# An antibody Fv against an excisionase-family DNA-binding domain

The target is an excisionase-family DNA-binding domain from Bacillota. The site covers a helix and the loops and strands that follow it.

Target sequence: MNEDLLKELNDNIKELTGIIKKISQEVFTAKEAAEYLRIGYDTILRLTRIGQIEYVANGNNYVYKKEFLDKWLDKNRKGDIR

Starting heavy and light variable domains: VH: QVQLVQSGAEVKKPGASVKVSCKASGYTAGLYNINWMRQAPGQGLEWMGWINGNFNKPTYADKFQGRVTFTLDTSISTAYMELSRLRSDDTAVYYCARYPDTLGPEASAFPIWGQGTLVTVSS VL: DVVMTQSPLSLPVTLGQPASISCRSSQSVVSEEGNNYLHWYLQKPGQSPQLLIYLASNRFSGVPDRFSGSGSGTDFTLKISRVEAEDVGVYYCMQNLFPPTTFGQGTKLEIK

Folding the sequences together gives this model.
């Protein structure tokens, strides 16, 4: 009986589906944007309030397009500057 | 040190428009963000919205959407707030303010305020 | 919108005595990192507001140590250990965790 193999396949499909969803995501919450940029949640709020990252106003929420996050990454892709 | 210097007091009639300027000066005069508040006589502070200076992109509080416009002239480091179709209850002191140009926790609130511009709307 | 409610709205105080101002938010203003996005301003007569306390408890540069902030979540307090004449004015709490930025109604502190 290959019941264990079917379970493993199903688990791998679920994992892959999750990964595809993340890499294809075009609209982000502040939490998701922080994870995408690999920075702190409060850091993205500060960057937004001081005008360093664009956002879309959506009621009481900050919403980020992937292109806004990618632009910030490209601008800040410098090595250590001492 | 960054300073915000606003245009002088204005007297307007109902139905008119007013344009208040806010000039950033000092050794770090970039316009990355300008927030606009107002304060009616004897009343509290009310946030009107802000403009992101890096992207020339305004955000307006719902109450003012459709009547207020925020613009920038980056060549002279000046932000503008224009309020149209003025009513007597728009009589207020209008303030611009900004966050500091740092990423530390002190950038969590705006400490830099203009001196205020009194706009009086009377018939 | 997050509603900020201050009490008292009028606060007469004797010189040299302590003062305490309360601010309550309609929802928690704690970020996912545990920081309270509640700030205190003082507007002295005829002046622009000046920042006193940021993130609930941090004194802004140049603010005397007789000013202190405390609280978390929805309930916050500004304390003045010994009121001086220069402390007269209107105190505002402000939150900016959730757009739009919102202020309390203000607490007018005056010397009786």
């Amino acid at each position: 009986m290959n019941e264990d193999l079917l379970k493993e396949l199903n688990d791998n499909i679920k994992e892959l589906t999750g990964i595809i969803k993340k890499i294809s995501q075009e609209v982000f919450t502040a939490k998701e944007a922080a994870e995408y940029l690999r920075i702190g949640y409060d850091t993205i709020l500060r960057l937004t309030r001081i005008g360093q990252i664009e956002y879309v106003a959506n009621g009481n929420n900050y919403v980020y397009k992937k292109e806004f996050l990618d632009k910030w990454l490209d601008k800040n892709r410098k090595g250590d500057i001492r | 040190q960054v300073q915000l210097v606003q245009s002088g007091a204005e007297v307007k009639k109902p139905g008119a428009s007013v344009k208040v300027s806010c000039k950033a000066s000092g050794y770090t005069a970039g316009l990355y963000n300008i927030n606009w508040m107002r304060q009616a006589p004897g009343q509290g502070l009310e946030w009107m919205g802000w403009i992101n200076g890096n992207f020339n992109k305004p955000t307006y509080a719902d109450k003012f959407q459709g009547r207020v416009t925020f613009t920038l002239d980056t060549s002279i480091s000046t932000a503008y707030m224009e309020l149209s179709r003025l009513r007597s209850d728009d009589t207020a002191v209008y303030y611009c303010a900004r966050y500091p140009d740092t990423l530390g926790p002190e950038a969590s609130a705006f400490p830099i305020w203009g001196q205020g511009t009194l706009v009086t709307v009377s018939s | 919108d997050v509603v900020m409610t201050q009490s008292p709205l009028s606060l007469p105080v004797t010189l040299g005595q302590p003062a305490s101002i309360s601010c309550r938010s309609s929802q928690s203003v704690v970020s996912e990192e545990g920081n309270n996005y509640l700030h205190w301003y003082l507007q002295k007569p005829g002046q622009s507001p000046q920042l006193l306390i940021y993130l609930a408890s941090n004194r802004f540069s140049g603010v005397p140590d007789r000013f202190s902030g405390s609280g978390s979540g929805t309930d916050f307090t500004l304390k003045i250990s010994r009121v001086e004449a220069e402390d007269v004015g209107v105190y505002y709490c402000m939150q900016n965790l959730f757009p739009p930025t919102t202020f309390g109604q203000g607490t007018k502190l005056e010397i009786k």

Numbering is sequential along each chain, with no antibody scheme applied. All structures and outcomes here are computed predictions, and nothing was measured. Each candidate is made from the baseline, the best design so far, and compared with it.

## Light CDR3 and the heavy loops

Is light Pro99 to Ser bad news for binding? Yes, predicted binding suffers, and proline stays. Proline rests against target Asn60, Asn61 and Tyr62, and its backbone hydrogen-bonds to Asn60. Serine only grazes this region, perhaps because it lacks the ring's nonpolar surface and rigidity.

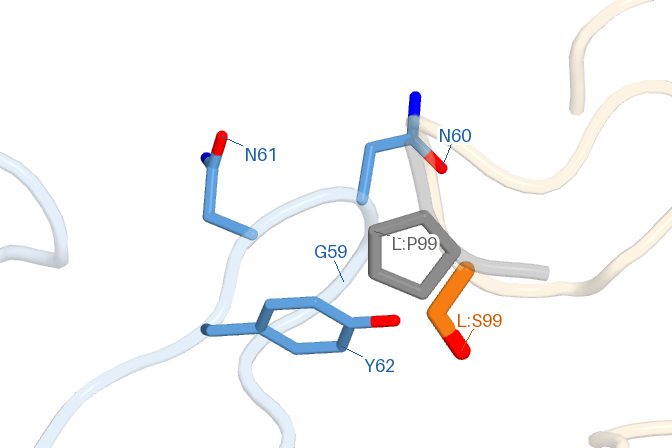
Light Pro99 to Ser, with the old side chain gray, the new one orange, and target Gly59, Asn60, Asn61 and Tyr62 blue. The close-ups each come from a single predicted structure, whose polar contacts are dashed; the text counts only contacts that most of the models share.

Is heavy Glu106 to Pro an improvement over the baseline? Yes, a predicted improvement, and it is carried forward. Neither residue contacts the target steadily. Nearby, heavy Leu103 gains packing against target Arg46 and Ile50, while heavy Phe55 loses target Ile53. Proline may act indirectly by shaping heavy CDR3.

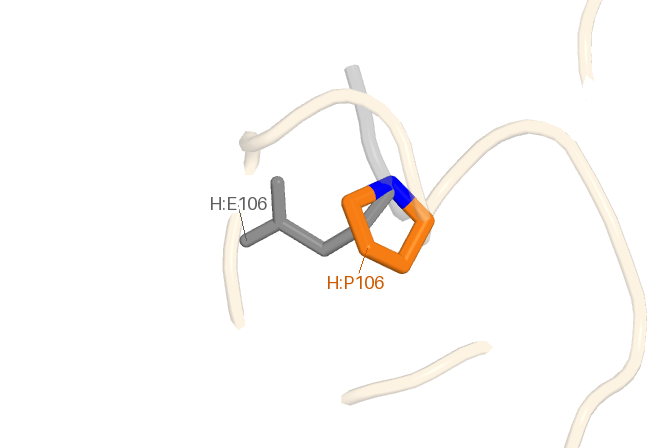
Heavy Glu106 to Pro, with no target residue close enough to draw.

Does heavy Asn33 to Asp favour or disfavour binding? It strongly disfavours predicted binding and is dropped. Asparagine lies against target Ile50, whereas with aspartate the complex cannot be modelled reliably. The two are similar in size, so the likely cost is burying a charge beside a hydrophobic side chain.

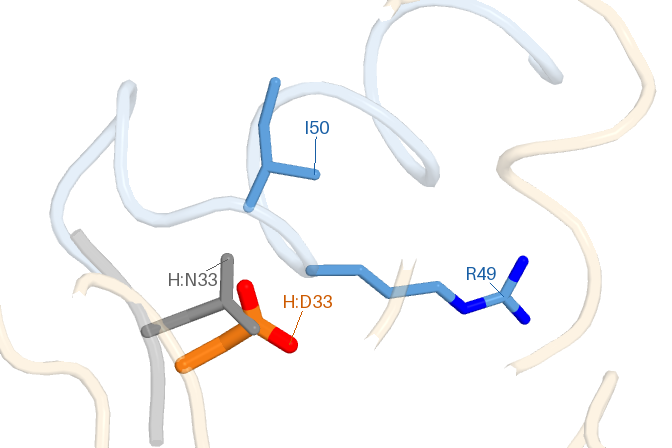
Heavy Asn33 to Asp, beside target Arg49 and Ile50.

## Along the target helix and its adjoining loops

Is light Ser31 to Asn, with light Pro99 to Thr, bad news for binding? Yes, predicted binding suffers badly, and neither is kept. Light Ser31 touches target Tyr41 and hydrogen-bonds to Asp42, while light Pro99 meets target Asn60 through Tyr62. The candidate has no dependable placement, so its contacts cannot be read, and neither substitution can be blamed alone.

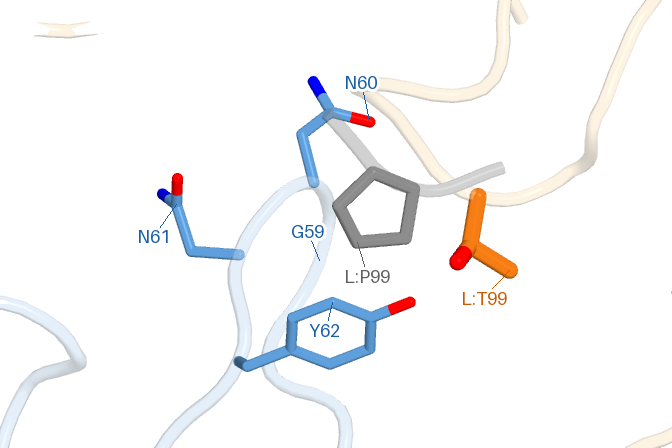
Light Pro99 to Thr, beside target Gly59 through Tyr62.

Does light Glu32 to Leu, with light Tyr37 to His, improve on the baseline? Yes, predicted binding improves, and both are carried forward. Leucine keeps glutamate's contact with target Tyr41 and adds Lys31. Histidine keeps tyrosine's hydrogen bond to target Asp42 and trades packing against Asp42 and Arg49 for a hydrogen bond to Arg49. Heavy Leu103 loses target Ile50. The smaller polar ring may suit the charged pair, though this candidate cannot separate the substitutions.

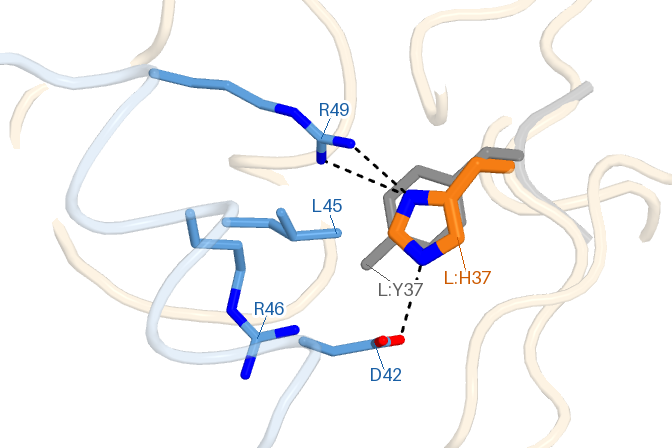
Light Tyr37 to His, among target Asp42, Leu45, Arg46 and Arg49.

Does heavy Asn54 to His, with heavy Tyr99 to Trp, favour or disfavour binding? It sharply disfavours modelled binding, and the baseline stands. Heavy Asn54 hydrogen-bonds to the backbone of target Gly51, and heavy Tyr99 leans on target Arg49 and Ile50. With the larger residues, no trustworthy complex emerges. Crowding at either position is plausible.

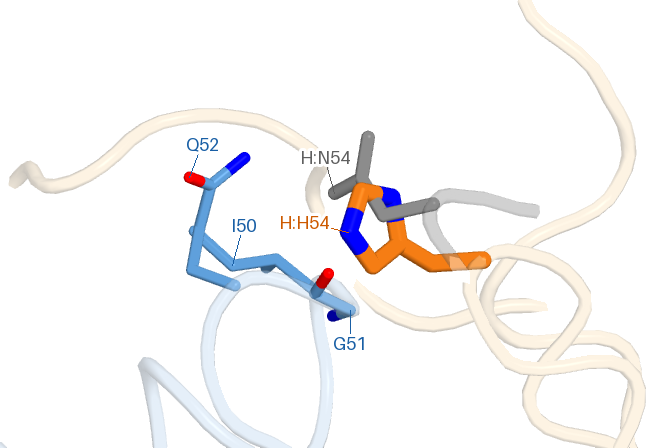
Heavy Asn54 to His, beside target Ile50, Gly51 and Gln52.

## Around target Asn60

Is light Pro100 to Arg bad news for binding? No, good news: predicted binding rises, and arginine joins the baseline. Proline hardly reaches target Asn60. Arginine lies against it, bonds to it through its own backbone, and hydrogen-bonds to the backbone of target Gly59. Light Phe98 also gains contact with target Asn60, although light Asp1 and Pro99 lose their hydrogen bonds to it. Arginine's reach and its backbone NH, which proline lacks, may both help.

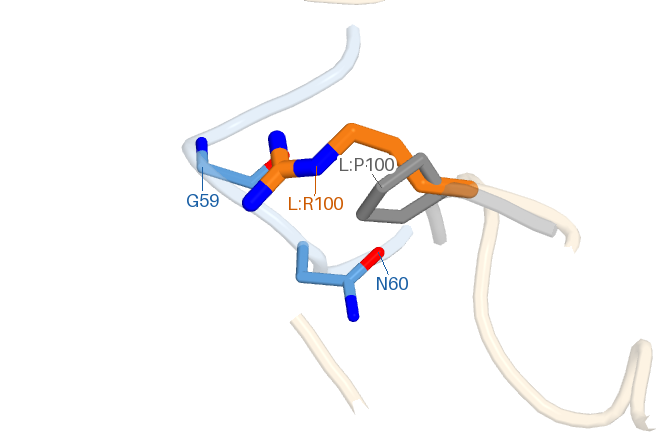
Light Pro100 to Arg, beside target Gly59 and Asn60.

Is heavy Gly104 to Trp, with light Pro99 to Leu, an improvement? No, it is predicted to be on par, and neither is kept. Tryptophan, like glycine, only brushes target Arg46. Leucine gives up target Asn61 but adds Tyr55, Ala57 and backbone hydrogen bonds to Asn60, and heavy Phe55 regains target Ile53. These extra contacts bring no evident benefit.

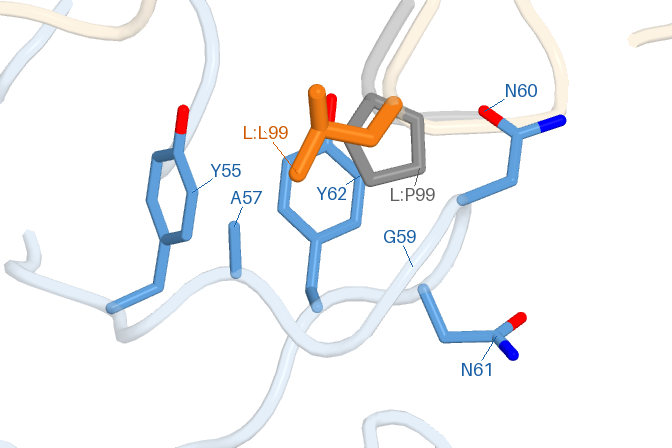
Light Pro99 to Leu, among target Tyr55, Ala57, Asn60 and Tyr62.

## Light CDR1 and both CDR3 loops

Does light Glu33 to Asp favour or disfavour binding? It does neither in the prediction, so glutamate stays. The shorter side chain loses target Gly40 but keeps the packing against Tyr41 and Asp42 and the hydrogen bonds to their backbones. Both acids leave a negative charge near target Asp42.

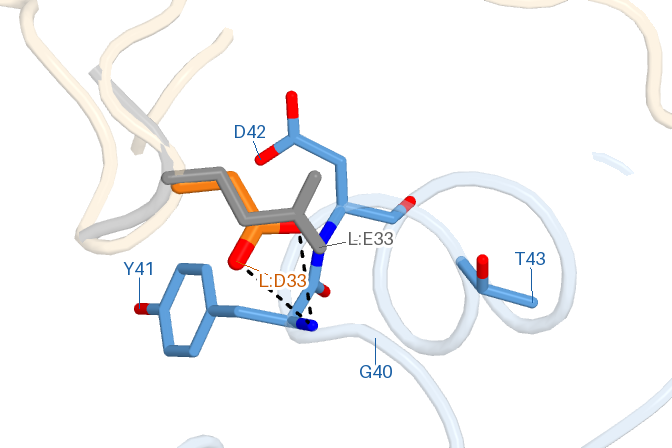
Light Glu33 to Asp, beside target Gly40 through Thr43.

Is reverting light Leu32 to Glu bad news for binding? No, the predicted news is neutral, and leucine remains. Contact with target Lys31 goes, while Tyr41 is retained. This suggests that light His37 supplied most of the earlier paired gain.

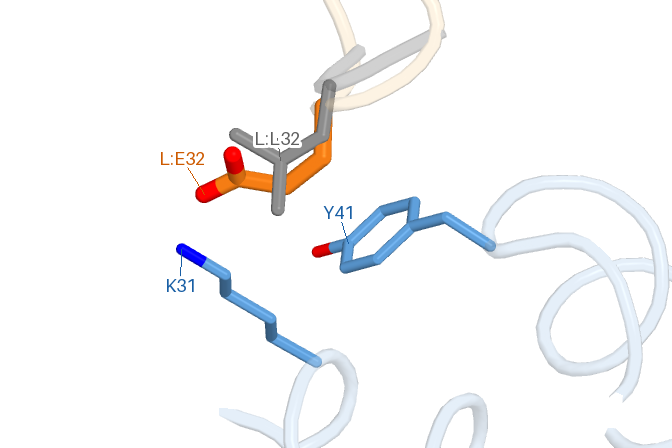
Light Leu32 to Glu, beside target Lys31 and Tyr41.

Does light Pro99 to Ile improve on the baseline? No, modelled binding is level, and proline stays. Isoleucine preserves proline's contacts and adds target Tyr55, Ala57 and backbone hydrogen bonds to Asn60. Meanwhile, heavy Lys57 loses its salt bridge to target Glu54, possibly offsetting the gain.

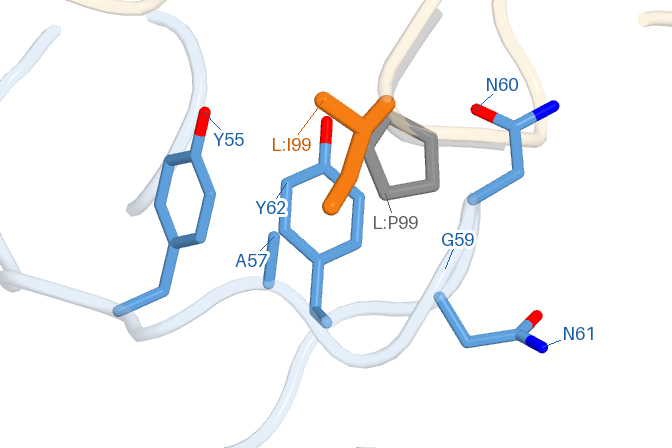
Light Pro99 to Ile, among target Tyr55, Ala57 and Gly59 through Tyr62.

Does heavy Ser108 to Glu, with light Pro99 to Met, favour or disfavour binding? It is predicted to do neither, and both are dropped. Serine skims target Arg46 and Arg49, whereas glutamate forms a salt bridge with Arg46. Methionine exchanges target Asn61 for Tyr55 and adds backbone hydrogen bonds to Asn60. The salt bridge may merely repay the cost of stripping water from its charges.

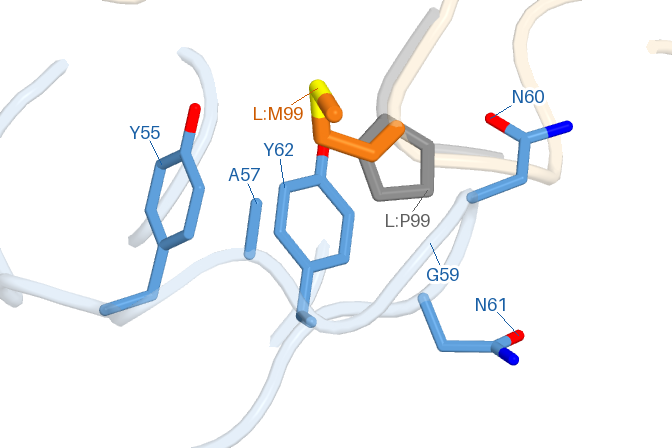
Light Pro99 to Met, among target Tyr55, Ala57, Asn60 and Tyr62.

Is heavy Pro106 to Glu, with light Glu33 to Ser, bad news for binding? No, predicted binding holds steady, and the baseline stands. Heavy position 106 still has no lasting contact. Serine loses target Gly40 and Tyr41, but still touches Asp42 and bonds to its backbone, now without a like charge. That relief could mask the loss of proline, or both substitutions may matter little here.

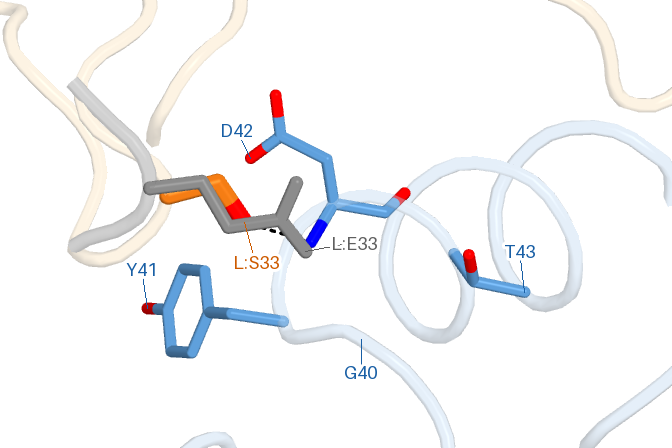
Light Glu33 to Ser, beside target Gly40 through Thr43.

Is light Leu32 to Tyr, with light Phe98 to Tyr, an improvement? No, the prediction puts it on par, and neither is adopted. Light position 32 still meets target Lys31 and Tyr41, and light position 98 still meets target Asn60. The added hydroxyls find no hydrogen-bond partner on the target.

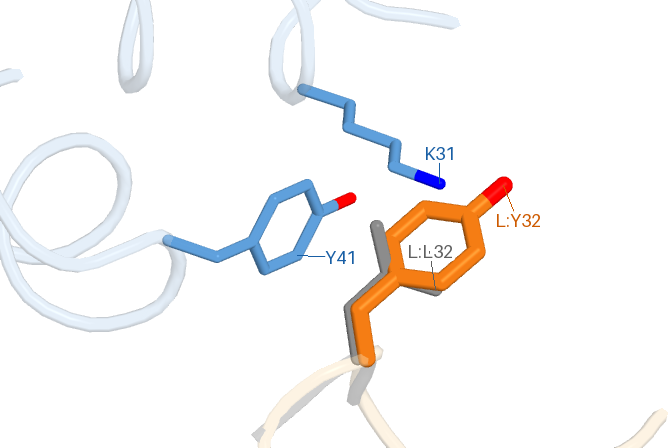
Light Leu32 to Tyr, beside target Lys31 and Tyr41.

## The heavy-chain side of the interface

Does heavy Phe55 to Ile, with heavy Gly104 to Tyr, favour or disfavour binding? Neither: computed binding is about the same, and the baseline stays. Isoleucine rests against target Glu54 as phenylalanine does, and heavy Lys57 adds packing there. Tyrosine, like glycine, scarcely meets target Arg46. An aromatic ring seems unnecessary at either position.

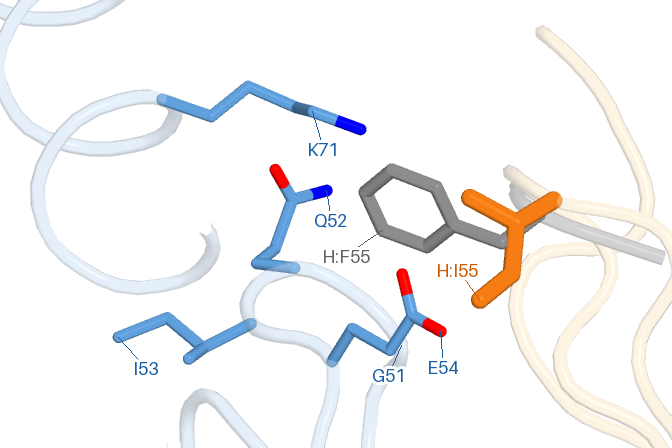
Heavy Phe55 to Ile, near target Gly51 through Glu54 and Lys71.

Is heavy Tyr32 to Pro bad news for binding? No, it is predicted to be neutral, and tyrosine stays. Glancing contacts with target Ile50 and Gly51 persist, while that with Gln52 disappears. This side chain probably contributes little.

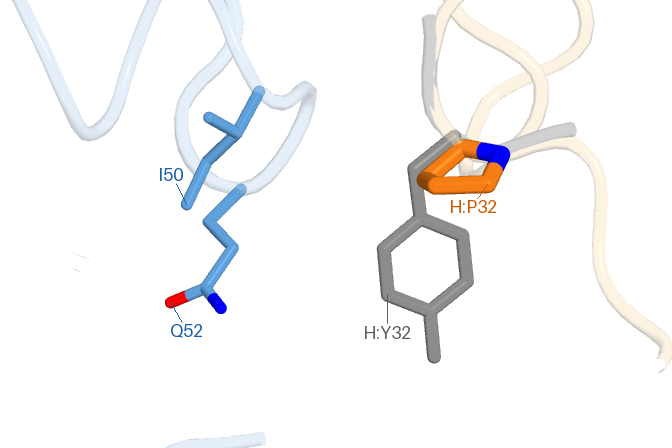
Heavy Tyr32 to Pro, near target Ile50 and Gln52.

Does heavy Thr102 to Ser improve on the baseline? No, expected binding is on par, and threonine remains. Both only graze target Ile50, so removing a methyl group apparently costs little.

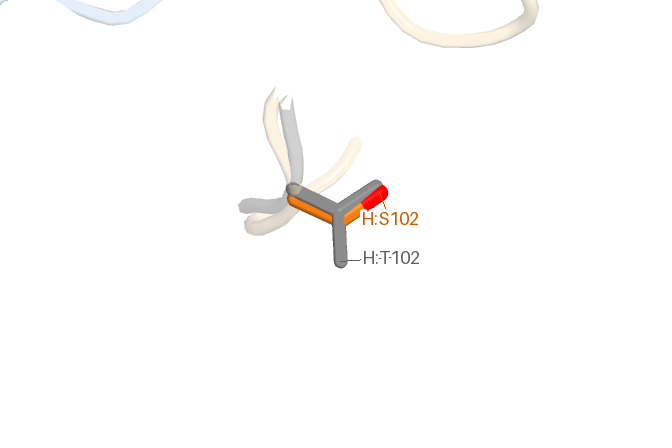
Heavy Thr102 to Ser, with no target residue close enough to draw.

## What this target wants

The best design carries heavy Glu106 to Pro, light Glu32 to Leu, light Tyr37 to His and light Pro100 to Arg. It is predicted to bind far better than the start, with a confidently modelled interface.

Final sequences: VH: QVQLVQSGAEVKKPGASVKVSCKASGYTAGLYNINWMRQAPGQGLEWMGWINGNFNKPTYADKFQGRVTFTLDTSISTAYMELSRLRSDDTAVYYCARYPDTLGPPASAFPIWGQGTLVTVSS VL: DVVMTQSPLSLPVTLGQPASISCRSSQSVVSLEGNNHLHWYLQKPGQSPQLLIYLASNRFSGVPDRFSGSGSGTDFTLKISRVEAEDVGVYYCMQNLFPRTTFGQGTKLEIK

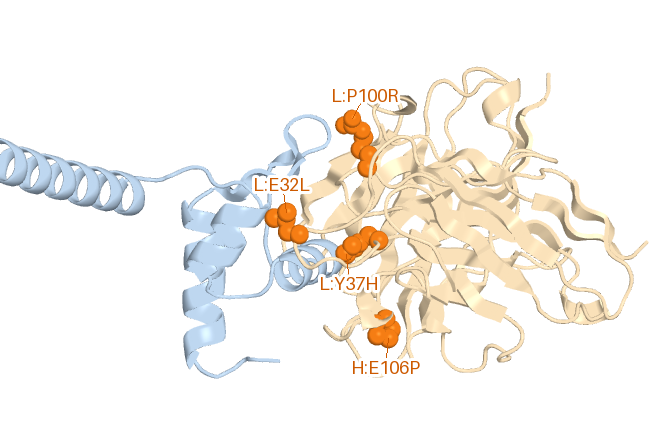
The final complex, with the target pale blue, the binder pale orange, and side chains that differ from the start as orange spheres.

On the light chain, the predictions favour polar side chains around target Asp42: Ser31, Asn35 and a compact His37 that also reaches target Arg49. They favour light Arg100 for hydrogen bonding to target Gly59 and Asn60. Light position 99 suits proline or, with Arg100 present, a larger aliphatic residue or methionine. Light positions 32 and 33 appear tolerant.

On the heavy chain, the predictions favour neutral Asn33 against target Ile50, and retain Asn54 at target Gly51 and Tyr99 at target Arg49. Heavy Trp50 and Leu103 supply hydrophobic packing, and heavy Asn52 and Lys57 supply polar bonds, though none of these four is varied. Heavy Pro106 helps when introduced but may be dispensable later.

The predictions argue against aspartate at heavy 33 and serine at light 99. They also disfavour light Asn31 paired with Thr99, and heavy His54 paired with Trp99. Extra bulk or extra contacts alone do not ensure better predicted binding.